A leucine on one helix of our target, a CBS domain containing protein, lay where two helices of a 93-residue minibinder met its surface.

Here is the target: MSRYQYVRDIMAKPVLTTTPDTALNVALGTMLQKRIHRLPVVDSSNPNKVVGIVTERNLRLAADSPFLEESAQEVLEHLAKHKVGEIMRSSVTTVTEDASIVEAAKMMRVSNVGGVPVLDKQGQLVGIITRTDMIDHLIRVLEPLDEGQRE

And here is the starting binder: SRRRRALLFILVALANLADQLAGAKSPSEIRSIIRDIEQFREQFRELMAEVENDDDDDDDDALSEDQIRDLREAYRVVLRRVRQNIREARRRQ

Predicted complex (target, then binder):
């Protein structure tokens, strides 16, 4: 019997989040320091309510000036002035913690997303599940088979 | 270019860590922040060395001399702020 049947069994928790009012440089700094590529965006008054998602790609696009090559200092100042709410995606694919790992994998493939917030039955944020979590799960399942085959 | 953007993002991380020093409340928190600063400084130095030694004319990620100078100046400004905030944080201990 598998010990890893549900999203809650492999999802990341506690989940790091941000808010719409957070400056872009702060959100980016969090991603870089924690080596993560996305942050669920939660309501400033309710940290359990997901209102969006922001990714490293969103921040990369915000840092690239389409008009002129700006100095490094001007790019840093731009990221400090603007807020997550200006660039986040407000329509967020989610899964429940009771979903099977297979259901979550299919949802990520169909929606072409690298990670989805995980909600409880009340719709409150309880975690995040990513492609990396899926790969780690695959390694966990397969690694004992490789070790059992060693002489 | 991807390399310019990577260097800019390291500068963002360093600036954020300098700001975190202003709010740091314990010696262990300060030590942790300083350790992270040194790791990002090493990353900047390594990537800048790669950029300066890139003599491949066909490399789409190559940086101009002006872009390299611009990044080095921004780095000096950020490091000045880092050093000032380290000194201030140590005074609060």
């Amino acid at each position: 019997m598998s010990r890893y049947q549900y999203v809650r069994d492999i999802m990341a928790k506690p989940v790091l989040t941000t808010t719409p009012d957070t400056a872009l440089n702060v959100a980016l700094g969090t991603m870089l320091q924690k080596r993560i590529h996305r942050l669920p965006v939660v309501d400033s008054s309710n940290p359990n309510k997901v209102v969006g998602i922001v990714t490293e790609r969103n921040l990369r696009l915000a840092a690239d000036s389409p008009f002129l090559e700006e100095s490094a200092q001007e790019v840093l100042e731009h990221l400090a002035k603007h807020k997550v709410g200006e660039i986040m995606r407000s329509s967020v694919t989610t899964v429940t913690e009771d979903a099977s790992i297979v259901e979550a994998a299919k949802m990520m493939r169909v929606s072409n997303v690298g990670g989805v917030p995980v909600l409880d039955k009340q719709g409150q944020l309880v975690g995040i599940i990513t492609r990396t979590d899926m790969i780690d799960h695959l390694i966990r399942v397969l690694e004992p088979l490789d070790e059992g085959q060693r002489e | 270019s991807r390399r310019r953007r990577a260097l800019l993002f390291i500068l963002v991380a360093l600036a954020n860590l300098a700001d975190q020093l202003a709010g740091a409340k314990s010696p262990s928190e300060i030590r942790s922040i300083i350790r992270d600063i040194e790791q990002f400084r090493e990353q900047f130095r390594e990537l800048m060395a790669e950029v300066e030694n890139d003599d491949d004319d066909d490399d789409d990620d190559a940086l101009s001399e002006d872009q390299i100078r611009d990044l080095r100046e921004a780095y000096r400004v950020v490091l000045r702020r880092v050093r000032q905030n380290i000194r201030e944080a140590r005074r609060r201990q």

That leucine was target L32, and binder F9, A13 and F40 all rested on it. The binder's first helix supplied most of the interface, also reaching target N25, L28, R60, A72 and L76. Every structure and verdict here came from computation, and none from measurement. Each candidate was compared with the best design so far, which I'll call the parent sequence.

We began with the binder mutation D36Y, and the predicted verdict was strongly destabilizing for binding. On the second helix, the aspartate had only grazed target Q33, whereas the tyrosine leaned against it. That closer contact did not explain the loss.

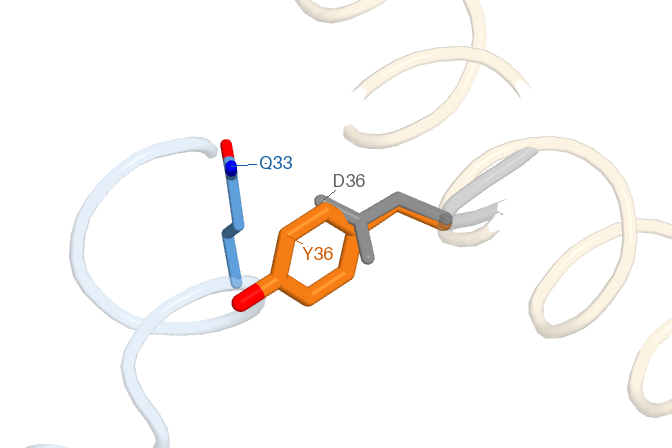
D36Y beside target Q33, with the old side chain in gray, the new one in orange and the target in blue. Only one of the repeated predictions is pictured each time, with dashes for its possible hydrogen bonds; only those that persist from model to model count as bonds in the text.

The computed outcome of A13K was a greatly destabilized complex. The first-helix alanine had sat against target L32, and with lysine no reliable binding arrangement emerged. A long, charged side chain probably fitted poorly against that leucine.

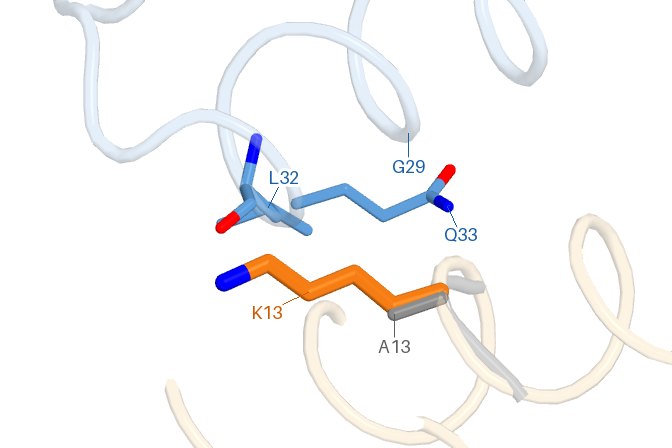
A13K laid onto the parent's pose, with target G29, L32 and Q33.

Once F40D was introduced, the design became a far weaker binder in the prediction. From the second helix, the phenylalanine had covered target L32 and Q33, but this candidate could not be placed with confidence. Aspartate presumably removed hydrophobic cover and brought a charge that was costly to bury.

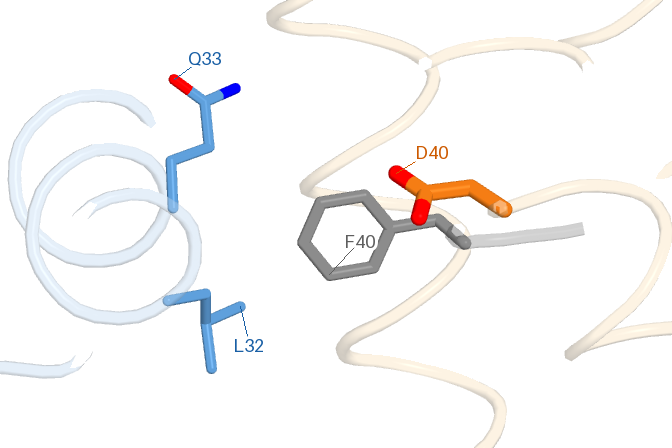
F40D with target L32 and Q33.

Next came N16E, with a computed verdict of severely destabilizing. The first-helix asparagine had hydrogen-bonded to the backbone of target N25, and glutamate left the binder's position uncertain. An amide can donate a hydrogen bond and a charged carboxylate cannot, so losing that bond was a plausible cause.

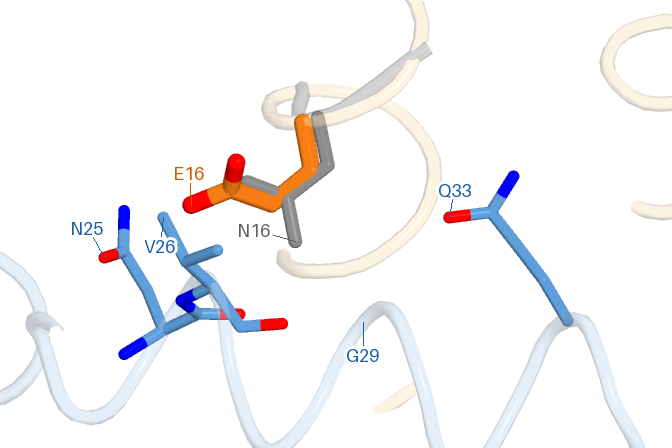
N16E laid onto the parent's pose, with target N25, V26, G29 and Q33.

The modelled outcome of D70H was a less stable complex. On the third helix, the aspartate had touched target S71 and A72 and hydrogen-bonded to the A72 backbone. Histidine met target L68 instead, and the binder shifted. Binder R4 traded its bond to the target E70 backbone for a salt bridge with target D64, and binder L8 left target A72. New contacts apparently did not make up for the backbone bonds.

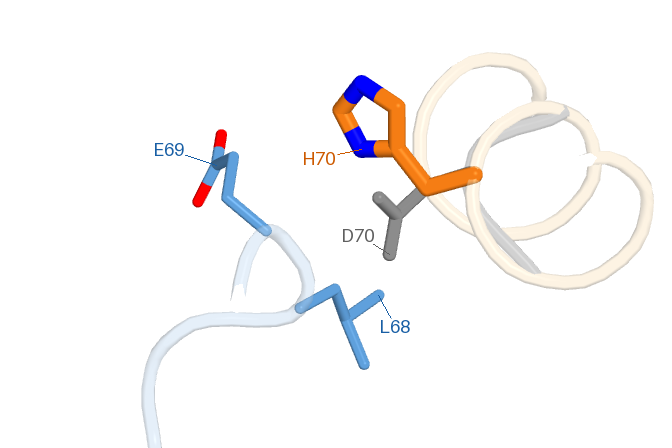
D70H with target L68 and E69, the parent laid onto the new pose.

With F44W introduced, the design became a tighter binder by prediction. Neither ring at this second-helix position kept steady contact with the target, and binder F9 even lost its contact with target A63. The contacts did not explain the gain, though packing within the binder may have changed. F44W joined the parent sequence.

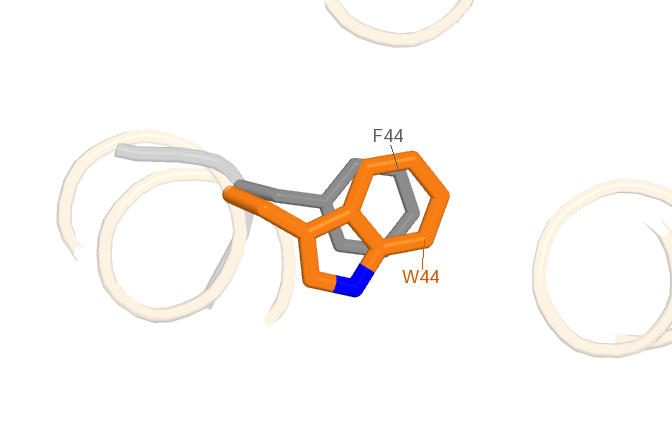
F44W, with no target residue near enough to draw.

For the candidate carrying L8Y, the predicted verdict was heavily destabilizing. The first-helix leucine had rested on target A72, and tyrosine gave no dependable pose. I would infer that a larger, stiffer ring with a polar tip was hard to accommodate there.

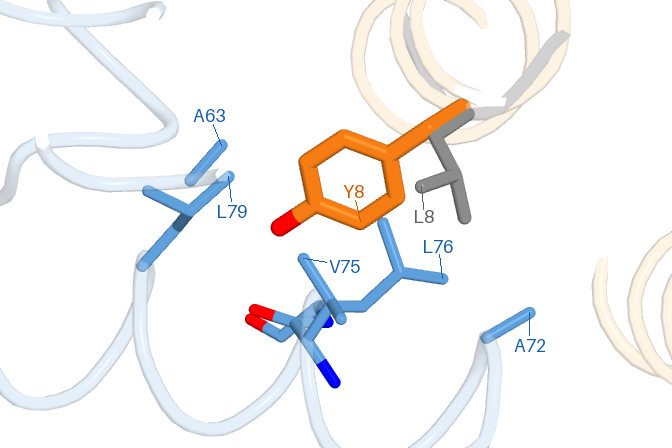
L8Y laid onto the parent's pose, with target A63, A72, V75, L76 and L79.

The outcome of V12L with A13G was a much less stable predicted complex. On the first helix, the valine had nestled among target N25, L28 and L76, and the alanine against target L32. No convincing placement remained. Leucine may have crowded the site, or glycine loosened the helix, but the pair could not tell us which.

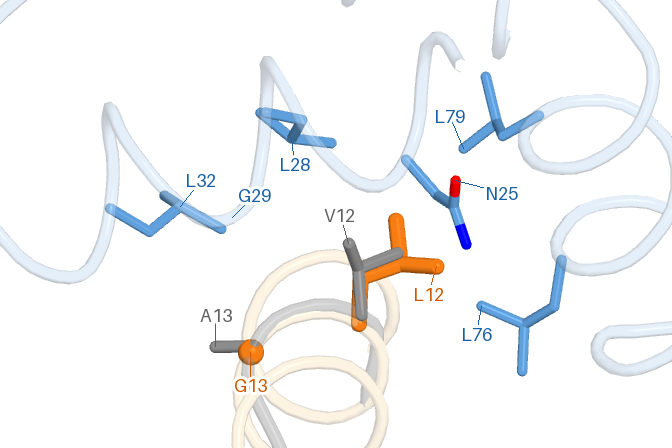
V12L and A13G laid onto the parent's pose, with target N25, L28, G29, L32, L76 and L79.

Once L17P and L71R went in, expected binding became far weaker. Binder L17 had lain against target Q33, while L71, on the third helix, had just brushed target A72. The pose was now unresolved. Proline tends to break helices, and arginine put a charge in a hydrophobic residue's place, so either could have been responsible.

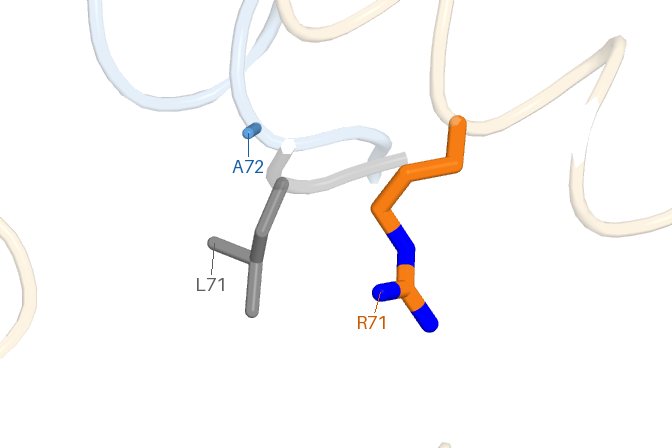
L71R laid onto the parent's pose, with target A72.

Another candidate combined A6S and F9W on the first helix, and the computed verdict was stabilizing for binding. Position 6 had no lasting target contact before or after. Tryptophan kept the phenylalanine's contacts with target L28, L32 and R60, added L59 and A63, and hydrogen-bonded to target E56. Meanwhile binder R5 lost its salt bridge to target D64, and binder D70 kept its bond to target A72 but no longer packed there.

A broad indole ring with an NH donor seemed well suited to a hydrophobic patch edged by glutamate, although F9W was never tested alone. Both mutations joined F44W in the parent sequence.

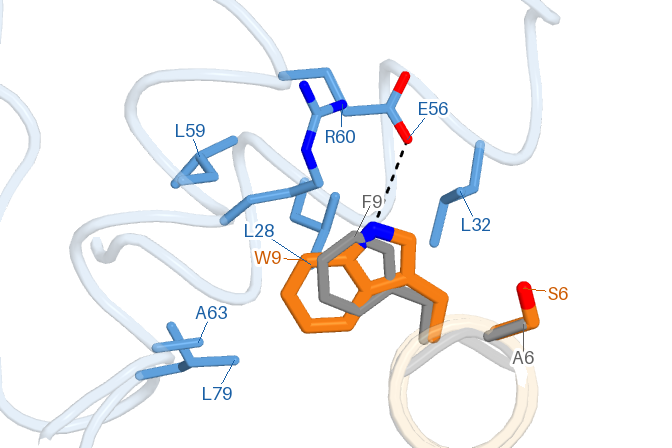
F9W and A6S with target L28, L32, E56, L59, R60, A63 and L79.

On this parent sequence, the predicted outcome of D36Y was a sharply destabilized complex. Where aspartate had skimmed target Q33, tyrosine now lay on target L32 and R35, and binder L17 lost contact with Q33. The bulky ring may have disturbed the fit of its neighbours.

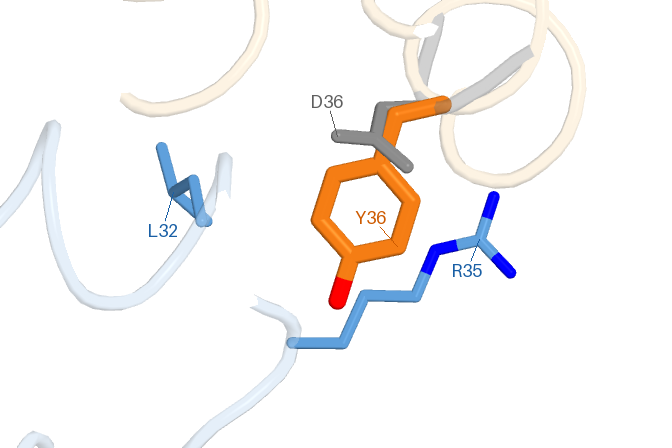
D36Y with target L32 and R35, the parent laid onto the new pose.

After A15L and D70N were introduced, the modelled binder became much weaker. First-helix position 15, previously without steady contact, reached target A72 and Q73, but the asparagine lost the aspartate's hold on target S71 and the A72 backbone. Binder F40 also left target Q33, while binder R5 regained its salt bridge. The lost backbone bond echoed D70H, though the leucine may have shared the blame.

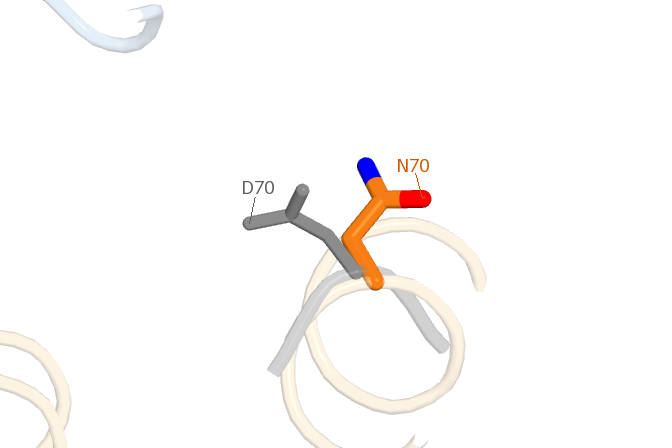
D70N, the parent laid onto the new pose, with no target residue near enough to draw.

For N16Y, the modelled verdict was strongly destabilizing. Tyrosine gave up the bond to the target N25 backbone, spread over target L28, G29, L32 and L76, and hydrogen-bonded to target Q33. The binder moved, and its R4 lost the bond to the target E70 backbone. Together with N16E, this suggested that the small amide helped to position the helix.

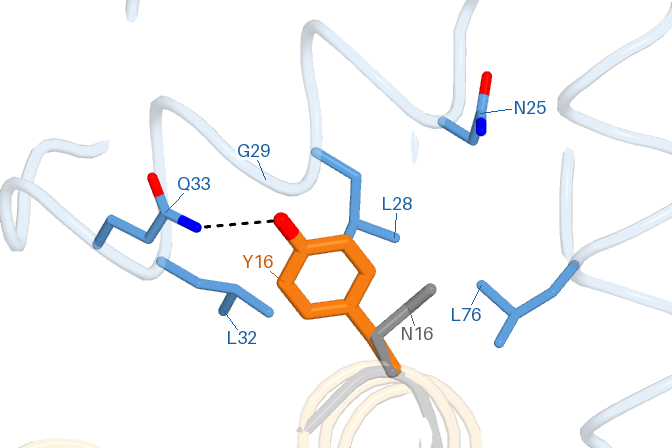
N16Y with target N25, L28, G29, L32, Q33 and L76, the parent laid onto the new pose.

The computed outcome of D36Y with E46D was a far less stable complex. Tyrosine again met target L32 and R35, while position 46, also on the second helix, had no steady contact either way. The binder shifted, and its W9 came off target L32. Since D36Y had fared badly alone, it was the likelier cause.

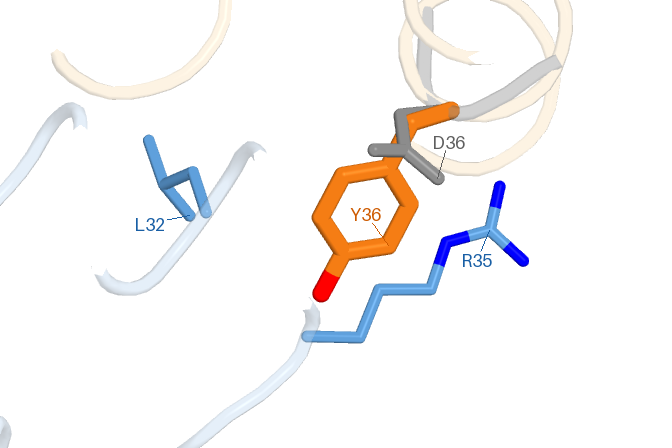
D36Y with target L32 and R35, the parent overlaid on the new pose.

Once L17H and D70T were introduced, predicted binding became much weaker. The leucine had contacted target Q33, and the aspartate target S71 and the A72 backbone. With both replaced, no trustworthy pose was found, and their effects could not be separated.

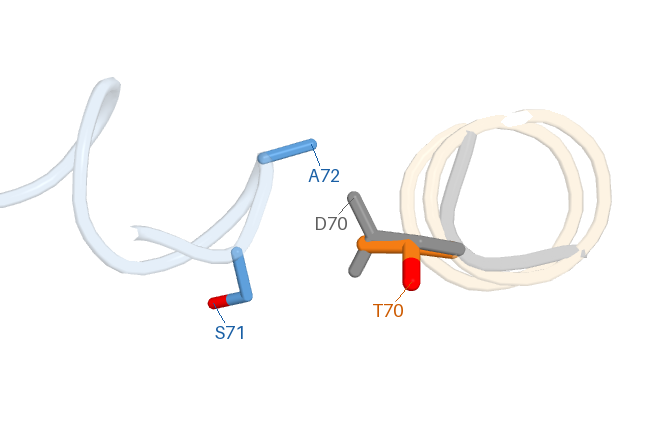
D70T laid onto the parent's pose, with target S71 and A72.

For the mutation L17Y, the predicted verdict was severely destabilizing. The side chain moved from target Q33 onto target L32, and the pose changed. Binder W9 lost L32, while binder R5 swung from target R60 to a salt bridge with target D64. The tyrosine may have displaced the tryptophan by tilting the helix.

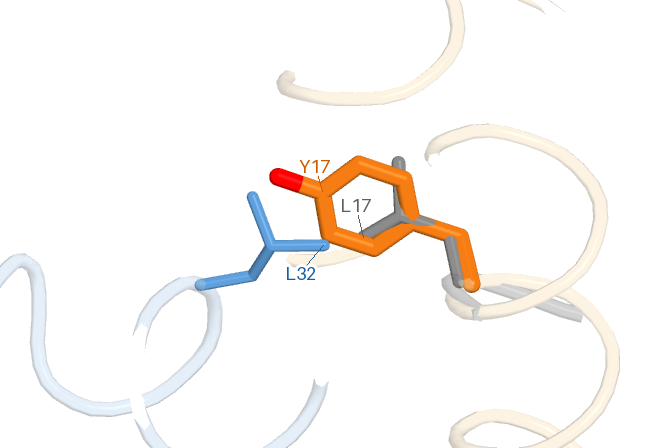
L17Y with target L32, the parent laid onto the new pose.

The best design overall therefore carried A6S, F9W and F44W. It was predicted to bind better than the start, with a confidently modelled interface.

Here is its sequence: SRRRRSLLWILVALANLADQLAGAKSPSEIRSIIRDIEQFREQWRELMAEVENDDDDDDDDALSEDQIRDLREAYRVVLRRVRQNIREARRRQ

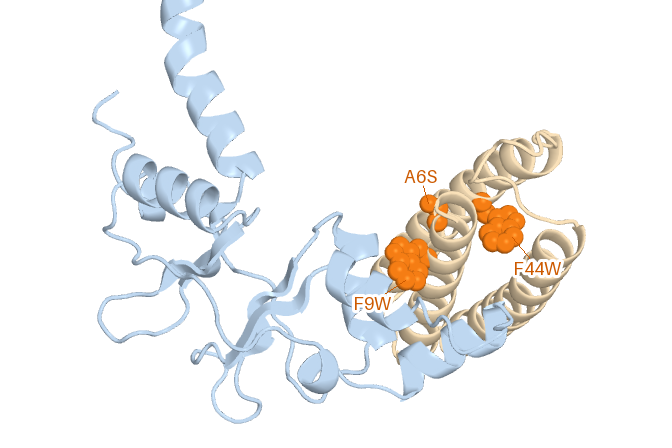
The whole final complex, with the target pale blue, the binder pale orange, and the A6S, F9W and F44W side chains as orange spheres.

So what did this target want from a binder? The predictions favored a hydrophobic face on the first helix. Tryptophan at binder position 9, introduced alongside S6, covered target L28, L32 and L59 and bonded to target E56. Around it sat the aliphatic binder residues L8, L11, V12, A13 and L17, with aromatic F40 also covering target L32. Tryptophan at binder position 44 was favored without steady target contact.

The predictions also favored short polar side chains bonded to the target's backbone: binder N16 to target N25, and binder D70 to target A72. Binder R4 and Q20 added hydrogen bonds but were never varied.

They disfavored lysine at binder position 13, acidic residues at 16 and 40, tyrosine at 8, 16, 17 and 36, and every candidate that replaced D70. Extra contact was no guarantee of better predicted binding, particularly when it came with a shifted pose or a lost backbone bond.